# Side-chain replacements in a minibinder against a RelE/ParE family toxin

The target was a bacterial RelE/ParE family toxin of a type II toxin-antitoxin system.

Target sequence: MEYDVVFPSERVERLFQKTLEKIPNDYRAAIVAAVRSLTTNPRPQGKRTKKLIGELIVSRFTAEYRLRVGPYRVLYDVDDQRKKVVLLKLAKRNEQTYG

Starting binder: EEAYFFGGFEDADDFIDQAEFHLEEFVEVWDGSRRERRRHARALRRFLRRMNPRQRRIIARIAAAAARRYAARR

Computed backbone of the complex, before any changes:
């Protein structure tokens, strides 16, 4: 079973790629590899991926999962009917301590 | 530390991740349309309903930090 990895719009694709270009080469390669692995396993088990709590809205779309790659997170949705992994945002964890 | 696991979170980092996602997306639409702000506010309220009082105190700190980051970008 294979899924296509897509963006929901040109705007989301441009923002995602702009963020990716600012990331150091090592992590950029790791993010690309992790995203490619979603084609055969859109819901990886373990701590790398997690179903998001609530209906997180990202760029007008609902994000269902986050994929952890080092300090970076890929927010995405899965459309099983169309066999699509829809990439929504690439984020970096803030280093601030809150507690 | 068990406060971070309340609501189905894997660990403290997972709680912080998801709180930051919700709050960063909420502040991003601050200057947006009323419809976008309302939609994001509903999502944030759904997230907050699942939180205990200690988690909500931490979320308030995350919200303040997100607001400061937003203001710094303006």
């Amino acid at each position: 079973m294979e899924y296509d990895v897509v963006f929901p719009s040109e705007r989301v694709e441009r923002l995602f790629q702009k963020t990716l270009e600012k990331i150091p080469n090592d992590y950029r390669a790791a993010i690309v590899a992790a995203v490619r692995s979603l084609t055969t396993n859109p819901r990886p088990q373990g701590k790398r991926t997690k179903k998001l709590i609530g209906e997180l809205i990202v760029s007008r779309f609902t994000a269902e999962y986050r994929l952890r790659v080092g300090p970076y997170r890929v927010l995405y949705d899965v459309d099983d009917q169309r066999k699509k992994v829809v990439l929504l945002k690439l984020a970096k964890r803030n280093e601030q301590t809150y507690g | 530390e068990e406060a971070y696991f309340f609501g189905g979170f894997e660990d403290a980092d997972d709680f912080i991740d998801q709180a930051e996602f919700h709050l960063e997306e909420f502040v991003e639409v601050w200057d947006g349309s009323r419809r976008e702000r309302r939609r994001h506010a509903r999502a944030l309220r759904r997230f907050l309903r699942r939180m205990n009082p200690r988690q909500r105190r931490i979320i308030a700190r995350i919200a303040a930090a997100a607001a400061r980051r937003y203001a710094a970008r303006r």

All structures and outcomes below were predicted computationally, and none was tested by experiment.

## Round 1: glutamine 18 to aspartate, glutamate 25 to serine

This binder was predicted to bind less avidly than the parent sequence, initially the starting design. Binder Asp18 lost glutamine's hydrogen bond to the target's Ile53 backbone. Binder Ser25 exchanged packing and a salt bridge with target Lys89 for a hydrogen bond to the target's Ile57 backbone.

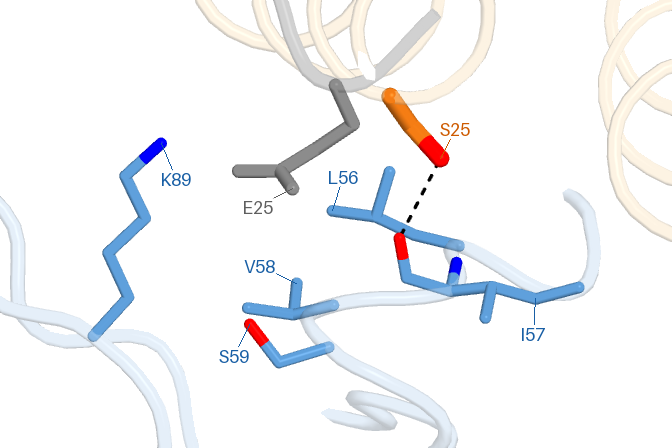
Glutamate 25 to serine (old side chain gray, new orange) beside target Ile57 and Lys89 (blue). In every panel, a dashed line is a polar contact in that particular model; the text goes by what most predictions agree on, which may be fewer bonds.

## Round 2: isoleucine 16 to valine, arginine 46 to asparagine

Predicted binding held steady, and the parent sequence was kept. Binder Val16 still lay against target Tyr98, while binder Asn46 gave up a salt bridge to target Glu55, suggesting that this bridge was dispensable.

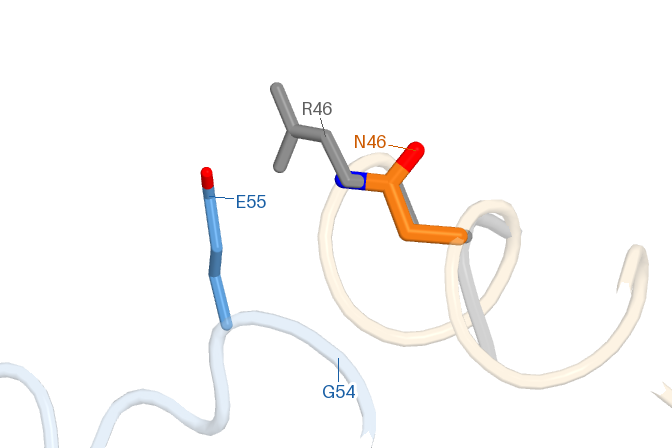
Arginine 46 to asparagine, with target Gly54 and Glu55.

## Round 3: isoleucine 16 to phenylalanine, phenylalanine 21 to leucine, arginine 46 to tyrosine, arginine 68 to serine

These replacements seemed to hurt modelled binding and were dropped. The binder's smaller Leu21 kept target Arg66 and Leu75 but lost Leu52, Leu56 and Arg73. Binder Phe16 retained only target Tyr98, and positions 46 and 68 had no stable partner.

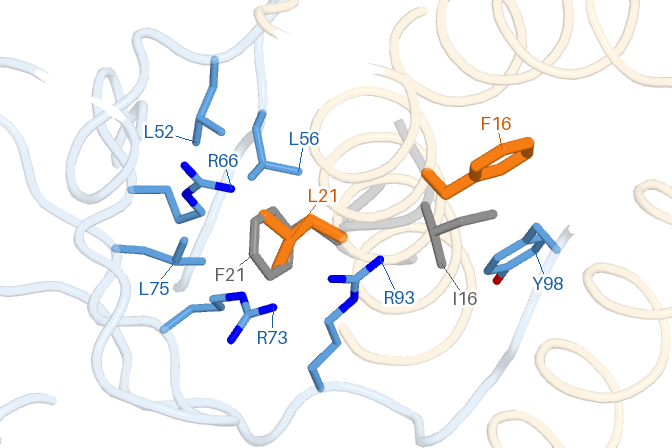
Phenylalanine 21 to leucine and isoleucine 16 to phenylalanine, with target Leu75 and Tyr98.

## Round 4: aspartate 17 to glutamate, glutamine 18 to isoleucine, phenylalanine 21 to isoleucine, glutamate 25 to glutamine

This variant was computed to be strongly affinity-lowering and was discarded. It could not be placed reliably. Binder Asp17 had paired with target Arg66, Arg68, Arg73 and Arg93; a longer acid may have fitted poorly, although that replacement was not isolated.

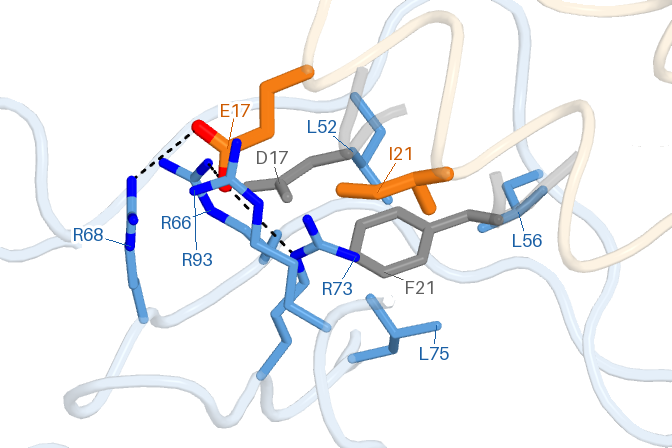
Phenylalanine 21 to isoleucine and aspartate 17 to glutamate, with target Arg66 and Arg73.

## Round 5: glutamate 10 to aspartate, arginine 50 to leucine

Predicted binding strength seemed level with that of the parent sequence, which stayed. Binder position 10 moved from target Lys47 to a salt bridge with Lys50, while binder Leu50 only grazed target Ile53, where arginine had rested.

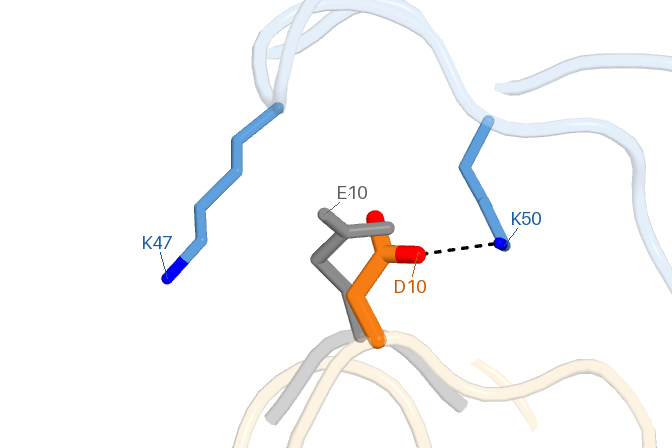
Glutamate 10 to aspartate, with target Lys47 and Lys50.

## Round 6: aspartate 11 to serine, glutamine 18 to asparagine, glutamate 25 to serine, tryptophan 30 to leucine

Given these replacements, the binder was expected to bind worse, so none was kept. Binder Asn18 preserved the bond to the target's Ile53 backbone, and binder Glu28 took over target Lys89 from position 25. The binder's first loop lost contacts with target Lys47 and Lys50, but no clear cause emerged.

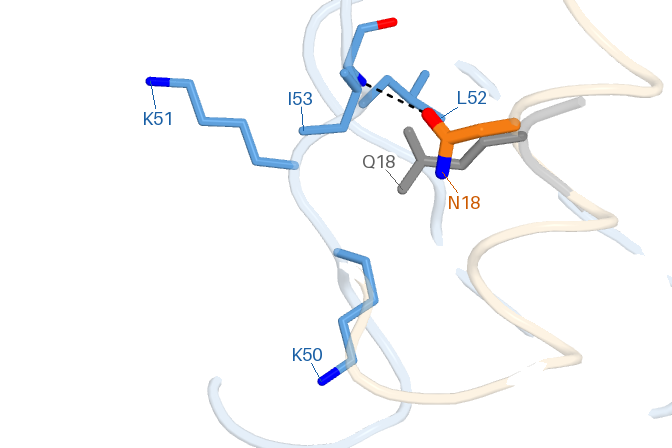
Glutamine 18 to asparagine, with target Leu52 and Ile53.

## Round 7: aspartate 17 to leucine, glutamate 36 to aspartate, arginine 39 to valine

This binder was predicted to bind far less avidly and was set aside. No dependable complex emerged. Leucine could not balance the target arginines around binder position 17, nor could valine's side chain reproduce arginine's hydrogen bond to the target's Arg60 backbone; either may have mattered.

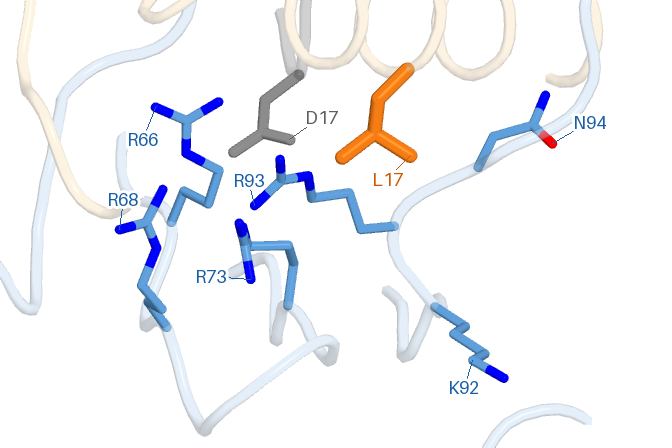
Aspartate 17 to leucine, with target Arg66, Arg68, Arg73 and Arg93.

## Round 8: glutamine 18 to tryptophan, isoleucine 62 to valine

Modelled binding deteriorated, and the pair was dropped. Binder Trp18 bonded to the target backbone at Thr62 instead of Ile53. The binder shifted, perhaps to accommodate the bulky ring, and its Asp17 lost target Arg68. Binder Val62 still touched target Tyr98.

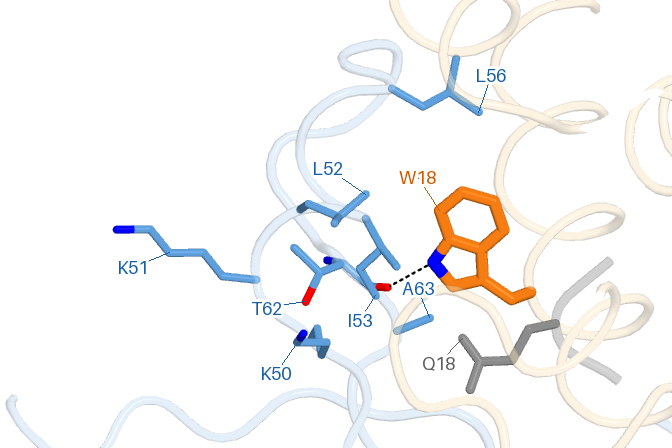
Glutamine 18 to tryptophan, with target Ile53, Leu56 and Thr62.

## Round 9: isoleucine 16 to glutamine, arginine 39 to methionine, arginine 50 to asparagine, isoleucine 58 to tryptophan

This set seemed to harm predicted binding and was not retained. Binder Trp58 reached target Tyr98, but binder Glu20 and Arg61 lost their hydrogen bonds to that residue. The binder's nonpolar Met39 also gave up the bond to the target's Arg60 backbone.

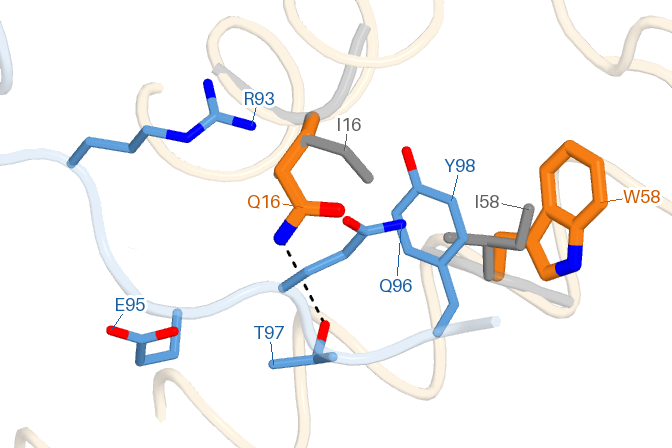
Isoleucine 16 to glutamine and isoleucine 58 to tryptophan, with target Arg93 and Tyr98.

## Round 10: glycine 7 to isoleucine, isoleucine 16 to glutamate, glutamate 25 to valine

The predictions marked this variant as sharply affinity-lowering, and it was discarded. Its placement was uncertain. Possible causes included a less flexible binder loop, a charge where isoleucine had met target Tyr98, and removal of the acid facing target Lys89.

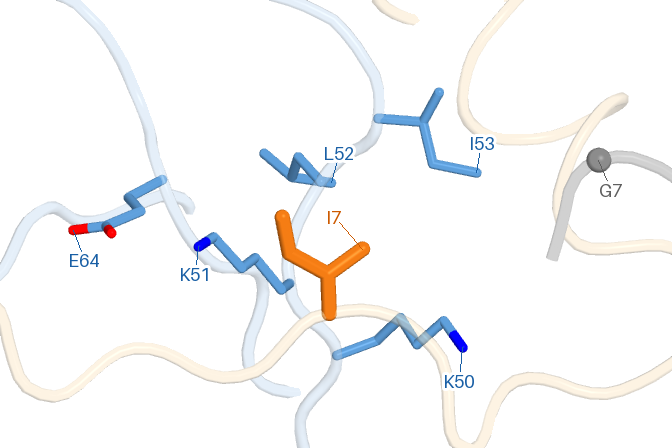
Glycine 7 to isoleucine, overlaid on the earlier design's pose, with target Lys50 and Ile53.

## Round 11: phenylalanine 21 to leucine, glutamate 25 to serine, arginine 61 to leucine

Computed binding strength roughly matched that of the parent sequence, which remained. Binder Leu21 kept target Leu56, Arg73 and Leu75, suggesting that an aromatic ring was unnecessary. Binder Ser25 again bonded to the target's Ile57 backbone, and binder Leu61 met target Tyr98 without arginine's hydrogen bond.

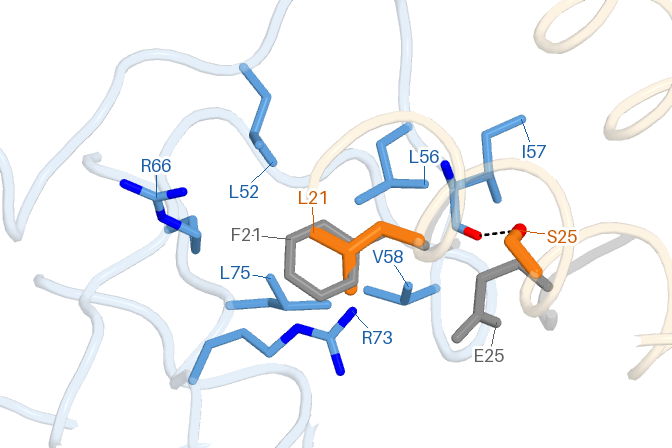
Phenylalanine 21 to leucine and glutamate 25 to serine, with target Leu56, Ile57 and Leu75.

## Round 12: phenylalanine 21 to leucine, glutamate 25 to lysine, arginine 61 to lysine, alanine 65 to arginine

With these replacements, the binder was expected to bind far worse, and none was adopted. No reliable arrangement was found. Reversing the charge at binder position 25 may have repelled its former partner, target Lys89.

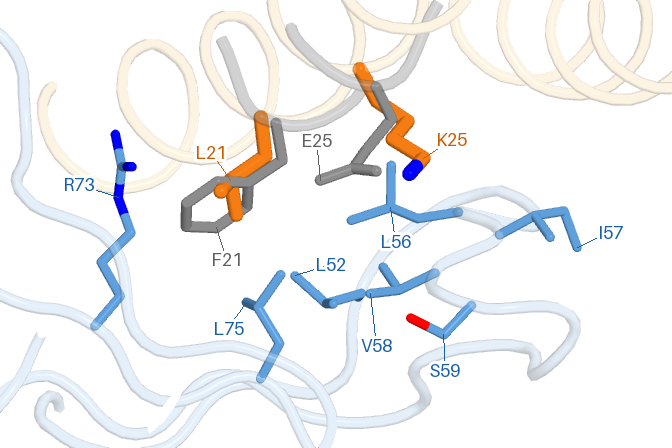
Phenylalanine 21 to leucine and glutamate 25 to lysine, with target Leu56 and Val58.

## Round 13: histidine 22 to asparagine, glutamate 25 to aspartate

This binder was predicted to bind much less avidly and was rejected. Its position was unresolved. Both original side chains had leaned on target Leu56, and the smaller ones may have fallen short of their polar partners, the target's Ile53 backbone and Lys89.

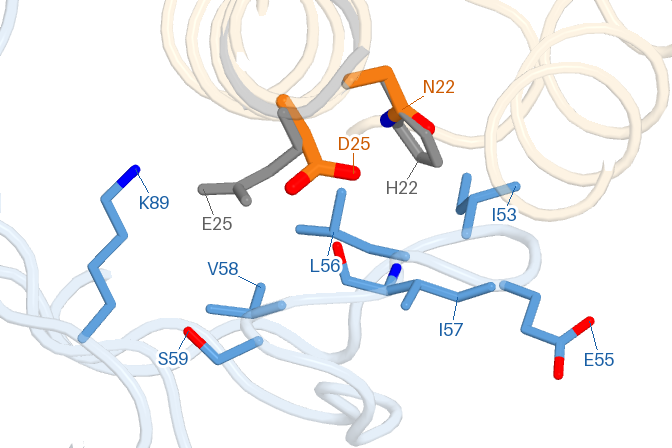
Glutamate 25 to aspartate and histidine 22 to asparagine, with target Ile53, Leu56 and Lys89.

## Round 14: glycine 8 to glutamate, glutamate 36 to aspartate, arginine 50 to isoleucine, arginine 69 to tyrosine

Predicted binding declined, leaving the parent sequence unchanged. Binder Glu8 reached target Ile53 and binder Asp36 paired with target Arg60. These gains were perhaps outweighed as binder Tyr69 left target Asn94 and hydrogen bonds to target Tyr98 disappeared.

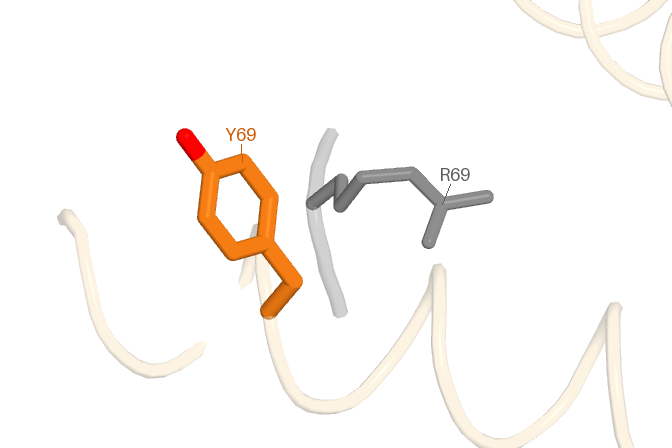
Arginine 69 to tyrosine, with the old binder overlaid on the new pose and no target residue near enough to draw.

## Round 15: glycine 8 to leucine, glutamate 24 to aspartate

This pair seemed to help modelled binding and entered the parent sequence. Binder Leu8 kept its backbone hydrogen bond to target Lys50 and added hydrophobic packing against target Ile53. Binder position 24 still only brushed target Asn94, although the two effects were not separated.

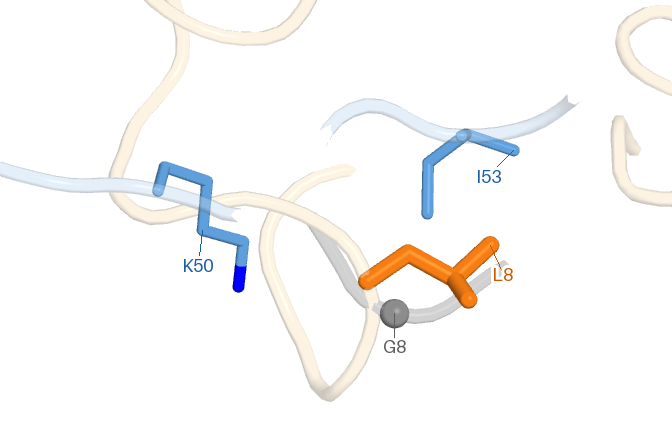
Glycine 8 to leucine, with target Lys50 and Ile53.

## Round 16: glutamine 18 to asparagine, phenylalanine 21 to leucine, histidine 22 to methionine, alanine 43 to serine

Predicted binding strength seemed higher than for the parent sequence, and all four were carried forward. Binder Asn18 kept its bond to target Ile53 and added packing there, while binder Leu21 lost only target Leu52. Binder Met22 gave up histidine's hydrogen bond but lay along target Glu55 and Leu56, and binder Ser43 gained one to the target's Glu55 backbone. Together they may have fitted this target loop better.

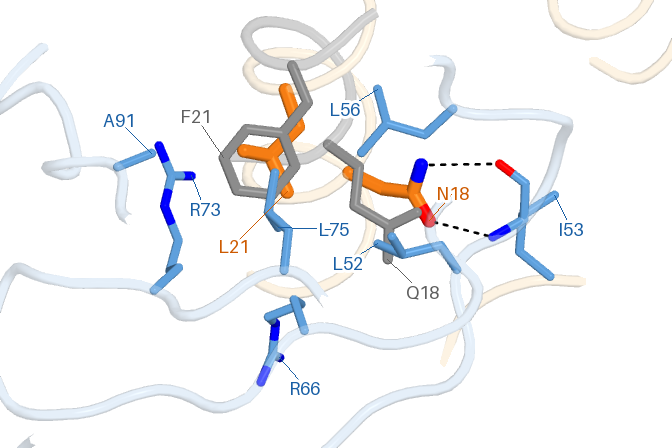
Phenylalanine 21 to leucine and glutamine 18 to asparagine, with target Leu52, Ile53 and Leu56.

## Round 17: alanine 12 to arginine, glutamate 25 to serine, tyrosine 70 to tryptophan

So altered, the binder was expected to bind about as well, and the parent sequence stood. Binder Arg12 gained a hydrogen bond to the target's Thr97 backbone. Binder Glu28 again replaced position 25 opposite target Lys89, possibly compensating, while binder Trp70 made no lasting contact.

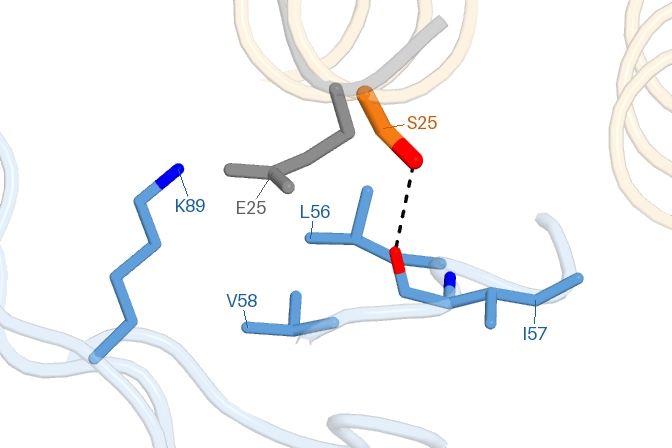
Glutamate 25 to serine, with target Ile57 and Lys89.

## Round 18: aspartate 11 to serine, alanine 12 to arginine, alanine 64 to arginine

This binder was predicted to bind more avidly and became the parent sequence. Binder Arg12 bonded to the target's Thr97 backbone, and binder Asp14 gained a salt bridge to target Lys50. The first bond had appeared before without a net gain, and binder Ser11 and Arg64 had no stable partners, so the contacts explained the result only partly.

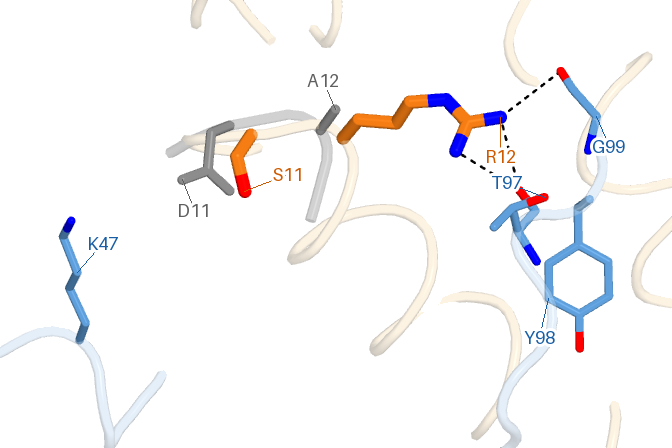
Alanine 12 to arginine and aspartate 11 to serine, with target Lys47 and Thr97.

## Round 19: aspartate 24 to leucine, arginine 39 to valine

Computed binding deteriorated sharply, and the pair was dropped. Binder Val39 still touched target Ile57 but lost arginine's salt bridge to target Glu55 and its bond to the target's Arg60 backbone. Binder Leu24 found no partner, and neighbouring Glu20 lost a hydrogen bond to target Asn94. Either replacement could have contributed.

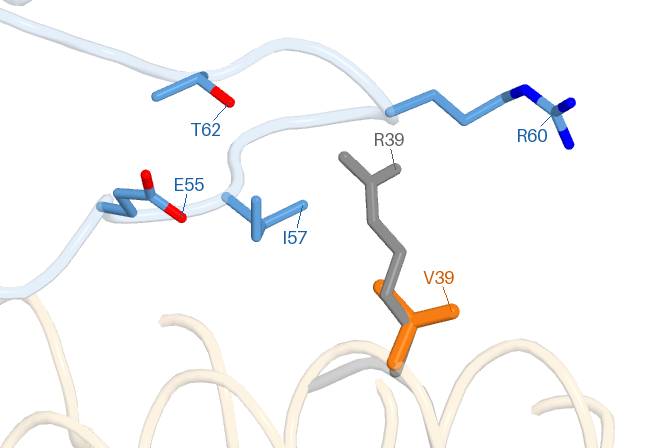
Arginine 39 to valine, with target Glu55, Ile57 and Arg60.

## The final design and the target's preferences

The best design combined the replacements of rounds 15, 16 and 18 and was predicted to bind far better than the starting binder.

Final binder: EEAYFFGLFESRDDFIDNAELMLDEFVEVWDGSRRERRRHARSLRRFLRRMNPRQRRIIARIARAAARRYAARR

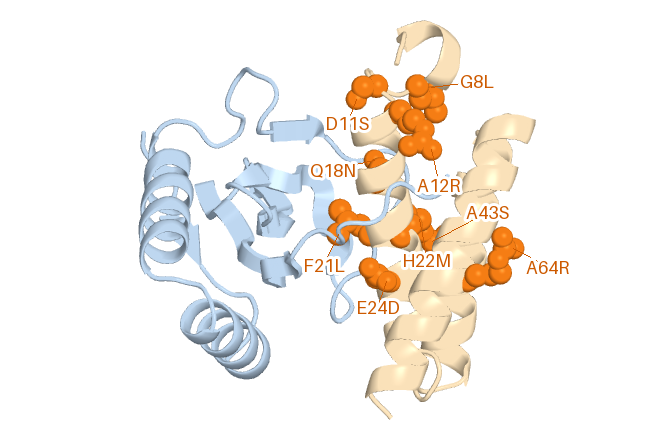
The final complex, with the target pale blue, the binder pale orange and side chains differing from the start as orange spheres.

The predictions favored acids along the binder's first helix: Asp13, Asp14, Asp17 and Glu20 against the target's arginine cluster, and Glu25 against target Lys89, although serine at 25 was sometimes tolerated. The target loop from Leu52 to Arg60 suited hydrophobic binder side chains at 8, 9, 21, 22 and 47, with its backbone engaged by binder Asn18, Arg39, His40 and Ser43. The target's tail, around Tyr98, favored packing from binder Ile16 and Ile62 and hydrogen bonds from binder Arg12, Glu20, Arg61 and Arg69.

In the binder, the predictions disfavored replacing Asp17 or Arg39, putting aspartate or a bulky hydrophobic residue at 18, glutamine or glutamate at 16, and lysine, aspartate, valine or glutamine at 25. Because replacements always came in groups, each of these preferences remained an inference.